Substitutions in an antibody Fv against a pneumococcal nuclease

The target was the putative pre-16S rRNA nuclease of Streptococcus pneumoniae.

Target sequence: MRIMGLDVGSKTVGVAISDPLGFTAQGLEIIQINEEQGQFGFDRVKELVDTYKVERFVVGLPKNMNNTSGPRVEASQAYGAKLEEFFGLPVDYQDERLTTVAAERMLIEQADISRNKRKKVIDKLAAQLILQNYLDRKF

Starting antibody Fv, numbered sequentially along each chain: VH: EVQLVQSGAEVKKPGESLKISCKGSGYTFTDNNIGWVRQMPGKGLEWMGIIDPDSSVTRYSPSFQGQVTISADKSITTAYLQWSSLKASDTAMYYCARIARSRKYDYWGQGTLVTVSS VL: DIVMTQTPLSSPVTLGQPASISCRSSQSLLALLNRQRLSWLQQRPGQPPRLLIYDASNRASGVPDRFSGSGAGTDFTLKISRVEAEDVGVYYCMQVRELPLTFGGGTKVEIK

Structure prediction before any mutation:
Amino acid sequence: MRIMGLDVGSKTVGVAISDPLGFTAQGLEIIQINEEQGQFGFDRVKELVDTYKVERFVVGLPKNMNNTSGPRVEASQAYGAKLEEFFGLPVDYQDERLTTVAAERMLIEQADISRNKRKKVIDKLAAQLILQNYLDRKF
Amino acid sequence: EVQLVQSGAEVKKPGESLKISCKGSGYTFTDNNIGWVRQMPGKGLEWMGIIDPDSSVTRYSPSFQGQVTISADKSITTAYLQWSSLKASDTAMYYCARIARSRKYDYWGQGTLVTVSS
Amino acid sequence: DIVMTQTPLSSPVTLGQPASISCRSSQSLLALLNRQRLSWLQQRPGQPPRLLIYDASNRASGVPDRFSGSGAGTDFTLKISRVEAEDVGVYYCMQVRELPLTFGGGTKVEIK
């Protein structure tokens, strides 16, 4: 079962894909988007869905650490709703508070990396961790 | 309530074909992968391969690639392990197991003893 | 492939005394979300394997608390704090980090 994990931001969408057995998640890419101009990267998502024969989406929910929902949760849910509408595929949501914290800890413990480079690596890793957490908890 | 019930013991001769079964019940069969494990007499456990019963995607251990076929029929919630031509060295106990969240092999079949001798 | 090495091969133990089983992997079993992808299985005589421990240290449902797992990276330990007669059998570690999945050679626990 091919499952695509998504870390939806205002300027990027981090993309991960499961192996065909749903055993492991692998980060694929960061899609550049422009939320203000209504450019959400769905053309690129379509290419990836068709290439990997994706059967399901998992969208991260970036809740605050105190379990409250902010504007980014609503934006992620809106993105998920569009995915379901455009592709006719099921969309699940995954709380990403623990995965984002884990991603930051992994990179902080490594070499000192510039803020911009660290953010790009975190975004790709975050999508992978969102999907992996979903795969490990699903079923 | 979750159960994996395997087909009964088999006594076969070298060169014969065989298909053994593993029927799952008490859960949604397509939600979990099924793995097959061999245990030769007096030996340890060997991972043979895995199937996603929903998609029929399979992966084999290199030692078993080309030696056996793993398949599933989700309409009857059953996984299969199959040989086209048995060898005496295929004499072993064969287990199926469900692979759940956190990669847990949490439920195992009772085993199918396969004996291959002249 | 990840090679799993168990020691000892046999562990005769007096009833009520502890047992300790070691498992070493040829490469790290650390996976995403800081999970150690190591399971422990118990196989009692004449029975199929049973899951005891997953992710190195989590007891499976119904497993008594005298069983505990620990370790990280390449070195893992299963402990039985007080061996009971029903604990006789063969114990296997199993890496579930990557395909192909692989088992240790097994450790036989028996009452002396």
């Amino acid at each position: 079962m091919r499952i695509m994990g998504l870390d939806v931001g205002s300027k990027t969408v981090g993309v991960a894909i499961s192996d065909p057995l749903g055993f492991t998640a692998q980060g694929l890419e960061i899609i550049q988007i422009n939320e203000e101009q209504g450019q959400f990267g769905f053309d690129r998502v379509k290419e990836l869905v068709d290439t990997y024969k994706v059967e399901r989406f998992v969208v991260g929910l970036p809740k605050n650490m105190n379990n409250t929902s902010g504007p980014r949760v609503e934006a992620s849910q809106a993105y998920g709703a569009k995915l379901e509408e455009f592709f006719g595929l099921p969309v699940d949501y995954q709380d990403e508070r623990l995965t984002t914290v884990a991603a930051e800890r992994m990179l902080i413990e490594q070499a000192d990396i510039s803020r911009n480079k660290r953010k790009k690596v975190i975004d790709k890793l975050a999508a992978q961790l969102i999907l992996q957490n979903y795969l490990d908890r699903k079923f | 309530e979750v159960q994996l019930v395997q087909s009964g013991a088999e006594v076969k001769k070298p060169g014969e074909s065989l298909k053994i079964s593993c029927k799952g019940s008490g859960y949604t069969f397509t939600d979990n992968n099924i793995g097959w494990v061999r245990q030769m007499p007096g030996k340890g456990l060997e991972w043979m391969g895995i199937i996603d019963p929903d998609s029929s995607v399979t992966r084999y251990s290199p030692s078993f690639q080309g030696q056996v076929t793993i398949s599933a029929d989700k309409s009857i919630t059953t996984a299969y392990l199959q040989w086209s031509s048995l060898k005496a060295s295929d004499t072993a106990m064969y287990y199926c197991a469900r692979i759940a969240r956190s990669r847990k092999y949490d439920y195992w079949g009772q085993g199918t003893l396969v004996t291959v001798s002249s | 492939d990840i090679v799993m090495t168990q020691t000892p091969l046999s562990s005769p133990v007096t009833l009520g005394q502890p047992a300790s089983i070691s498992c070493r992997s040829s490469q790290s079993l650390l996976a995403l979300l800081n999970r150690q992808r190591l399971s422990w299985l118990q196989q009692r005589p004449g029975q199929p394997p049973r899951l005891l421990i997953y992710d190195a240290s989590n007891r499976a449902s119904g497993v008594p608390d005298r069983f505990s797992g620990s370790g990280a990276g390449t070195d893992f330990t299963l402990k039985i704090s007080r061996v009971e007669a029903e604990d006789v059998g063969v114990y296997y570690c199993m890496q579930v980090r990557e395909l192909p999945l692989t088992f240790g050679g097994g450790t036989k626990v028996e009452i002396k």

All complexes were modeled, and the binding outcomes drawn from them are predictions rather than measurements.

The first candidate, heavy-chain S102R+R103F, was inferior by the score to the starting design, which remained the incumbent. In CDR-H3, Ser102 had only grazed target Asp136, while Arg103 had lain against target Phe23 and hydrogen-bonded to its backbone. The candidate could not be placed reliably on the target. A phenyl ring cannot donate such a bond, but either substitution could have caused the loss.

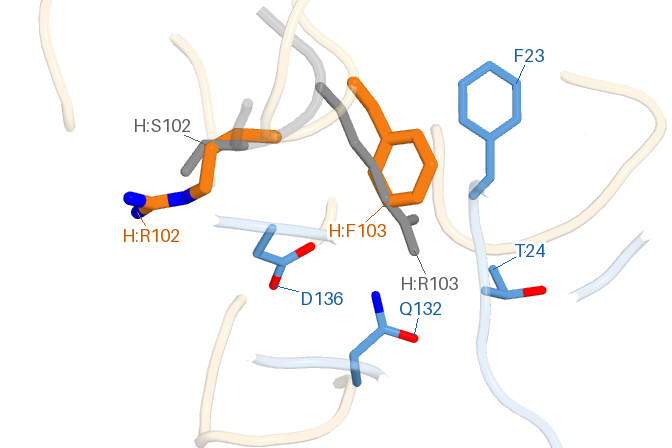
Heavy-chain S102R+R103F near target Phe23, Thr24, Gln132 and Asp136, with old side chains gray, new ones orange and target residues blue. Throughout, dashed lines are the polar contacts of just the one model drawn; the text counts only contacts that most of the models share.

Heavy-chain D31I, in CDR-H1, also proved inferior by the score. Asp31 had made no consistent contact with the target, and the isoleucine variant gave no dependable model, so the contacts did not explain the result.

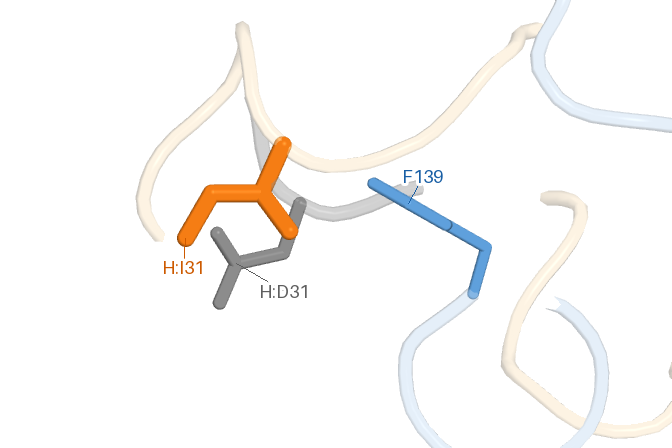
Heavy-chain D31I with target Phe139.

Heavy-chain R103I + light-chain R35H gave a candidate far inferior by the score. Light-chain Arg35, in CDR-L1, had hydrogen-bonded to target Asn133 and rested against target Asp136 in a salt bridge, while heavy-chain Arg103 had held target Phe23. Two polar attachments were thus altered together, and with the new binding arrangement uncertain, this comparison could not divide the cost between them.

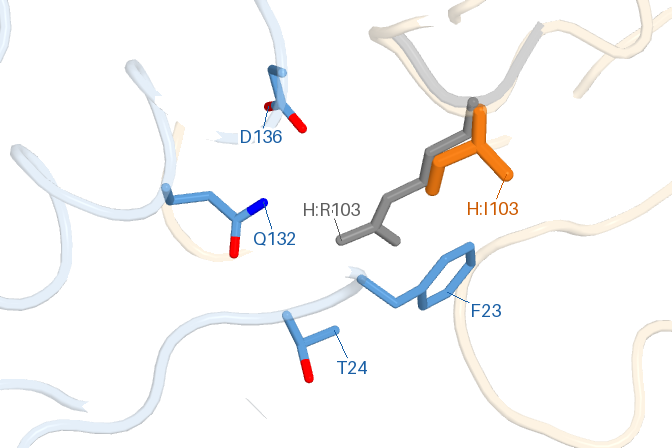
Heavy-chain R103I, laid onto the earlier design's pose, with target Phe23, Thr24, Gln132 and Asp136.

With light-chain R37Y+L99Y, the score was essentially unchanged, and the incumbent stayed. In CDR-L1, Tyr37 replaced the arginine's salt bridge to target Asp136 with a hydrogen bond and packing. In CDR-L3, Tyr99 kept the leucine's contact with target Phe23 and also reached target Leu21. Elsewhere, heavy-chain Arg103 gained a salt bridge to target Asp136, and heavy-chain Arg59 lost contact with target Leu21. The gains and losses apparently balanced.

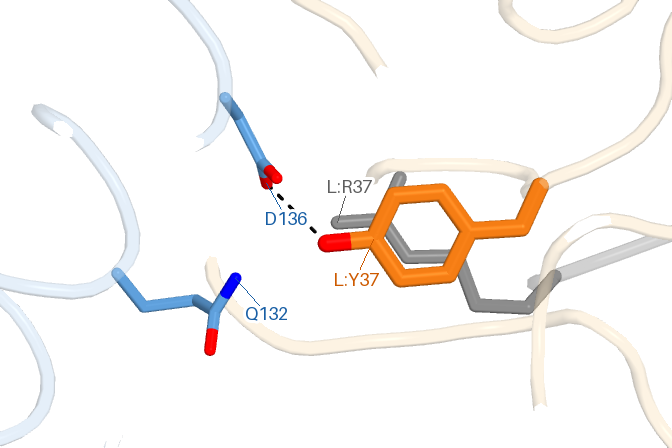
Light-chain R37Y with target Gln132 and Asp136.

Heavy-chain D31Y+R103L was far inferior by the score. Of the two original residues, only Arg103 had engaged the target steadily, and the candidate had no trustworthy pose. Three different hydrophobic replacements for Arg103 had now accompanied a decline, suggesting that its hydrogen bond to the backbone of target Phe23 mattered, although none had been tested alone.

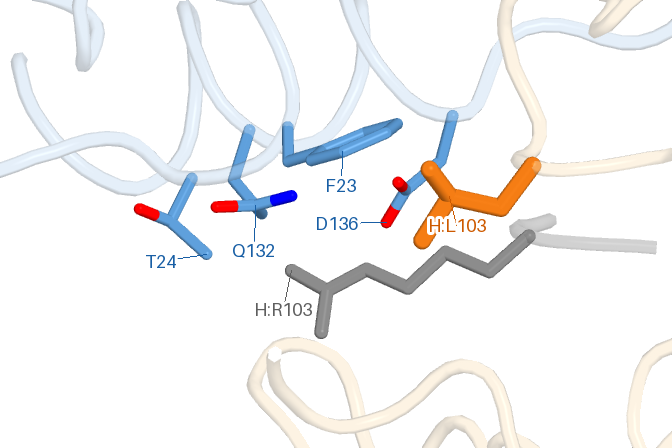
Heavy-chain R103L with target Phe23, Thr24, Gln132 and Asp136.

The single substitution heavy-chain R59V, in CDR-H2, left the design far inferior by the score. Arg59 had leaned on target Leu21, whereas the contacts of Val59 could not be established. Arginine has a long aliphatic stem beneath its charge, and the short, branched valine may have lacked the reach to replace it.

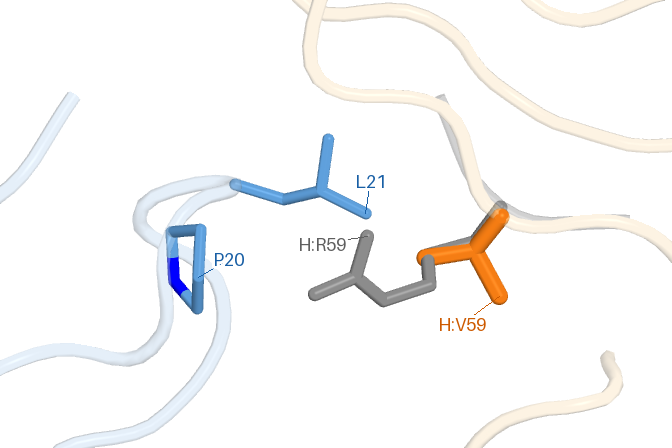
Heavy-chain R59V with target Pro20 and Leu21.

Heavy-chain R101K + light-chain L101F was superior by the score and became the incumbent. In CDR-H3, Arg101 had touched target Lys138 and Phe139, and the lysine lay against target Arg137 and Phe139. In CDR-L3, Phe101 met target Phe23 as the leucine had, now pairing two aromatic rings. Heavy-chain Ile99 also came against target Phe23, and heavy-chain Ser102 formed a main-chain hydrogen bond with target Phe139, while heavy-chain Ile50 left target Leu21. Fuller enclosure of target Phe23 and a better fit at the target's C-terminal end were both plausible reasons, and neither substitution could be credited alone.

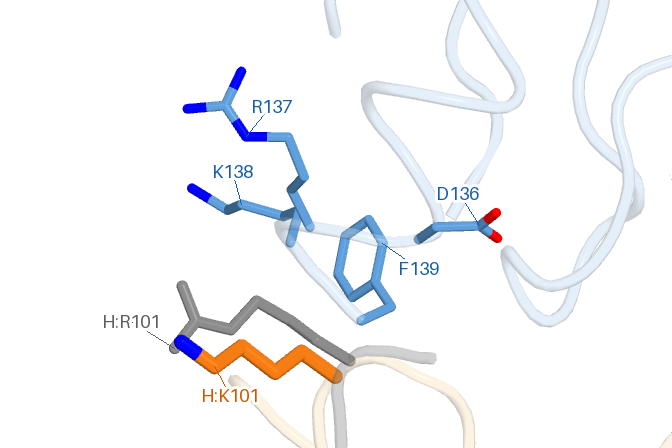
Heavy-chain R101K with target Asp136, Arg137, Lys138 and Phe139.

Heavy-chain K101A followed and was superior by the score in its turn, so it was carried forward. Alanine kept the contact with target Arg137 and gave up the lysine's packing against target Phe139. Removing a long, positively charged side chain from beside target Arg137 and Lys138 probably relieved repulsion or crowding that had outweighed this packing.

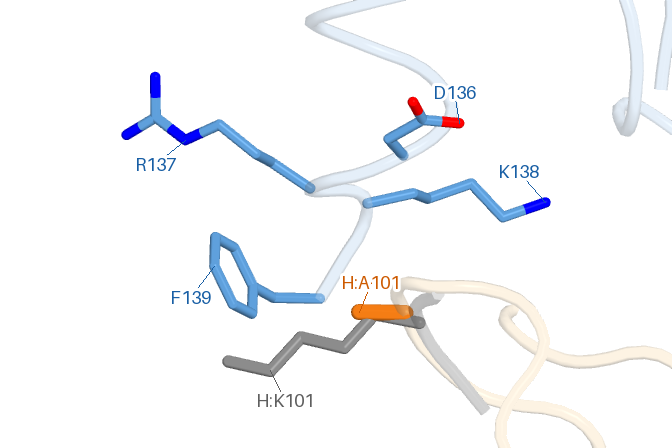
Heavy-chain K101A with target Asp136, Arg137, Lys138 and Phe139.

A candidate bearing heavy-chain I50Q, in CDR-H2, was far inferior to the new incumbent by the score. Ile50 had by then settled against target Phe23, and no convincing complex emerged with glutamine. A polar amide was probably ill suited to the nonpolar surroundings of that ring.

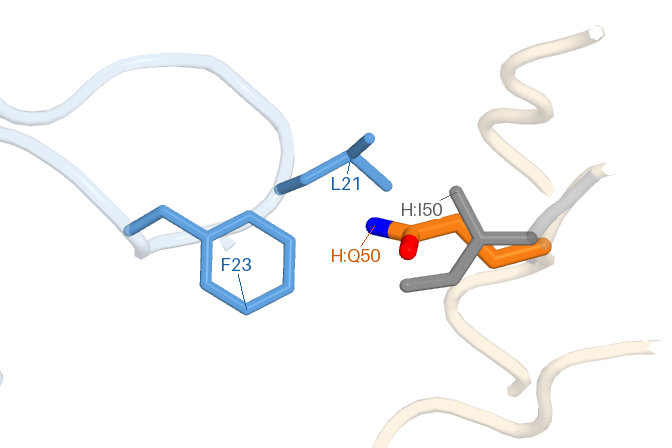
Heavy-chain I50Q, laid onto the earlier design's pose, with target Leu21 and Phe23.

Heavy-chain D54G, also in CDR-H2, came out superior by the score and was retained in the incumbent. Asp54 had placed its negative charge close to that of target Glu55, whereas glycine made no lasting contact. Elsewhere, heavy-chain Ala101 gained a main-chain hydrogen bond with target Phe139. Relief of charge repulsion was the simplest explanation, though glycine's backbone freedom may have contributed.

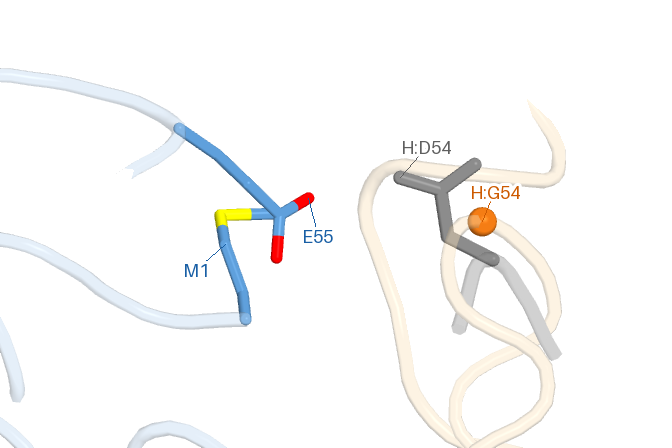
Heavy-chain D54G with target Met1 and Glu55.

In CDR-H1, heavy-chain N33M was inferior by the score. Asn33 had hydrogen-bonded to the backbone of target Leu21, and methionine exchanged that bond for packing against target Leu21 and Phe23. Even beside two hydrophobic residues, added nonpolar contact seemed not to repay the loss of a directional bond to the main chain.

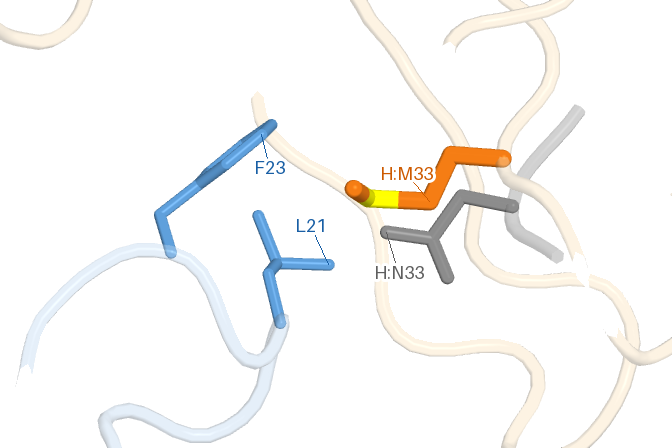
Heavy-chain N33M with target Leu21 and Phe23.

Light-chain L99V+F101V produced a candidate that was, by the score, far inferior. In the incumbent's CDR-L3, Leu99 only brushed target Leu21, while Phe101 sat against target Phe23. The double valine variant had no well-defined placement. Shortening both side chains may have left the target's hydrophobic loop poorly covered, but their separate effects were unknown.

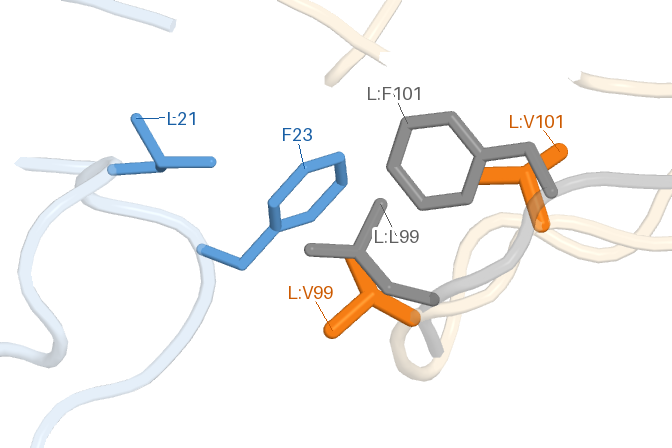
Light-chain L99V+F101V with target Leu21 and Phe23.

When heavy-chain A101Q was introduced, the result was inferior by the score. Glutamine still touched target Arg137, but alanine's main-chain hydrogen bond with target Phe139 was gone. Since neutral glutamine and charged lysine had each fared worse than alanine, small size appeared to matter at this CDR-H3 position, perhaps by letting the two backbones approach.

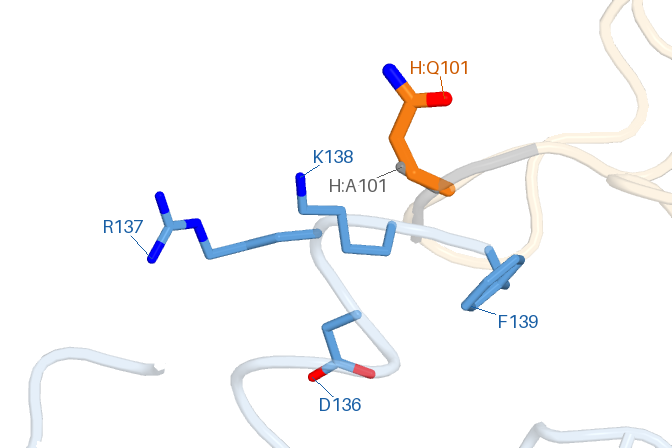
Heavy-chain A101Q with target Asp136, Arg137, Lys138 and Phe139.

Light-chain F101M scored about level with the incumbent, which kept its phenylalanine. Both side chains lay against target Phe23. This suggested that the CDR-L3 position called for a sizeable nonpolar group, which did not have to be aromatic.

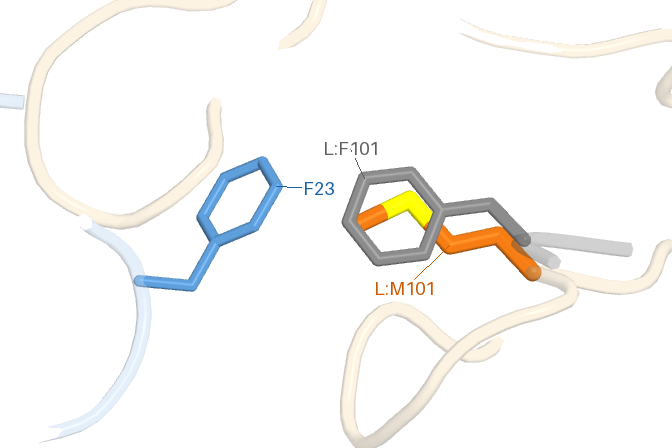
Light-chain F101M with target Phe23.

Light-chain R35H on its own made no appreciable difference to the score and was not adopted. Histidine replaced the salt bridge to target Asp136 with a hydrogen bond, apparently an adequate exchange. This pointed to heavy-chain R103I as the likelier cause of the large loss when the two were combined, although the incumbent had changed in between.

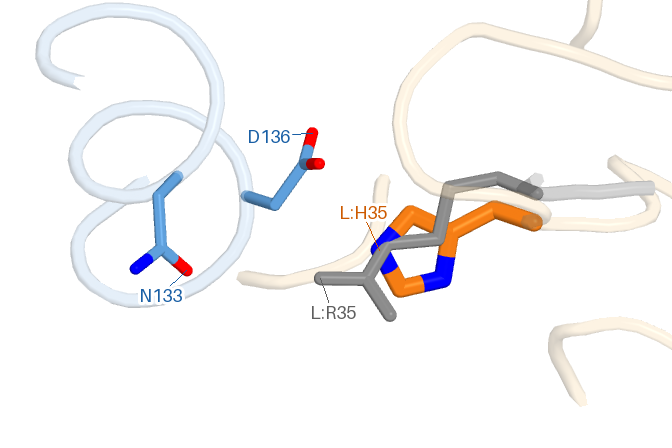
Light-chain R35H with target Asn133 and Asp136.

The best design overall carried heavy-chain D54G+R101A and light-chain L101F. It was far superior to the starting design by the score, and its interface was predicted with moderate confidence.

Its sequence: VH: EVQLVQSGAEVKKPGESLKISCKGSGYTFTDNNIGWVRQMPGKGLEWMGIIDPGSSVTRYSPSFQGQVTISADKSITTAYLQWSSLKASDTAMYYCARIAASRKYDYWGQGTLVTVSS VL: DIVMTQTPLSSPVTLGQPASISCRSSQSLLALLNRQRLSWLQQRPGQPPRLLIYDASNRASGVPDRFSGSGAGTDFTLKISRVEAEDVGVYYCMQVRELPFTFGGGTKVEIK

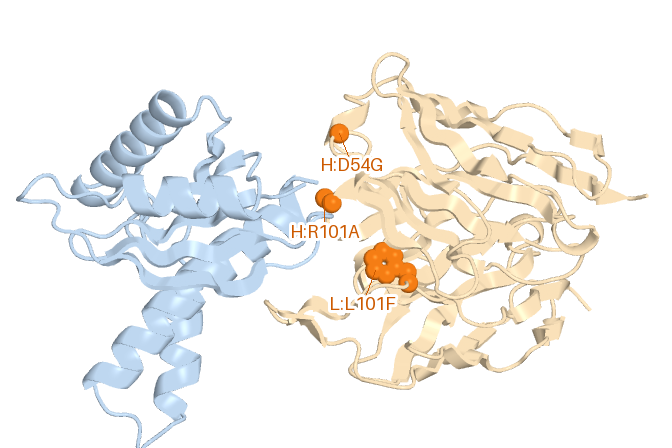
The whole final complex, with the target pale blue, the binder pale orange, and heavy-chain D54G+R101A and light-chain L101F as orange spheres.

The predictions favored a binder that surrounded the target's Leu21 and Phe23 with nonpolar surface while hydrogen-bonding to their backbone. Heavy-chain Ile50 and Ile99 and a large hydrophobic residue at light-chain position 101, phenylalanine or methionine, covered target Phe23, and heavy-chain Val57 and the long Arg59 covered target Leu21. Heavy-chain Asn33 and Arg103 supplied the hydrogen bonds, though the evidence for Arg103 came only from paired substitutions.

Along the target's helix, light-chain Leu32 and Leu33, which were never varied, lay against target Leu129 and Gln132. Light-chain positions 35 and 37 offered polar partners to target Asp136, and a hydrogen bond seemed able to stand in for either salt bridge. Predicted binding benefited from small, uncharged residues at heavy-chain position 101, beside target Arg137, and heavy-chain position 54, near target Glu55. The models argued against like charges facing across the interface, bulk at heavy-chain position 101, a polar residue at heavy-chain position 50, shortened side chains around the target's hydrophobic loop, and trading hydrogen bonds to that loop's backbone for packing alone.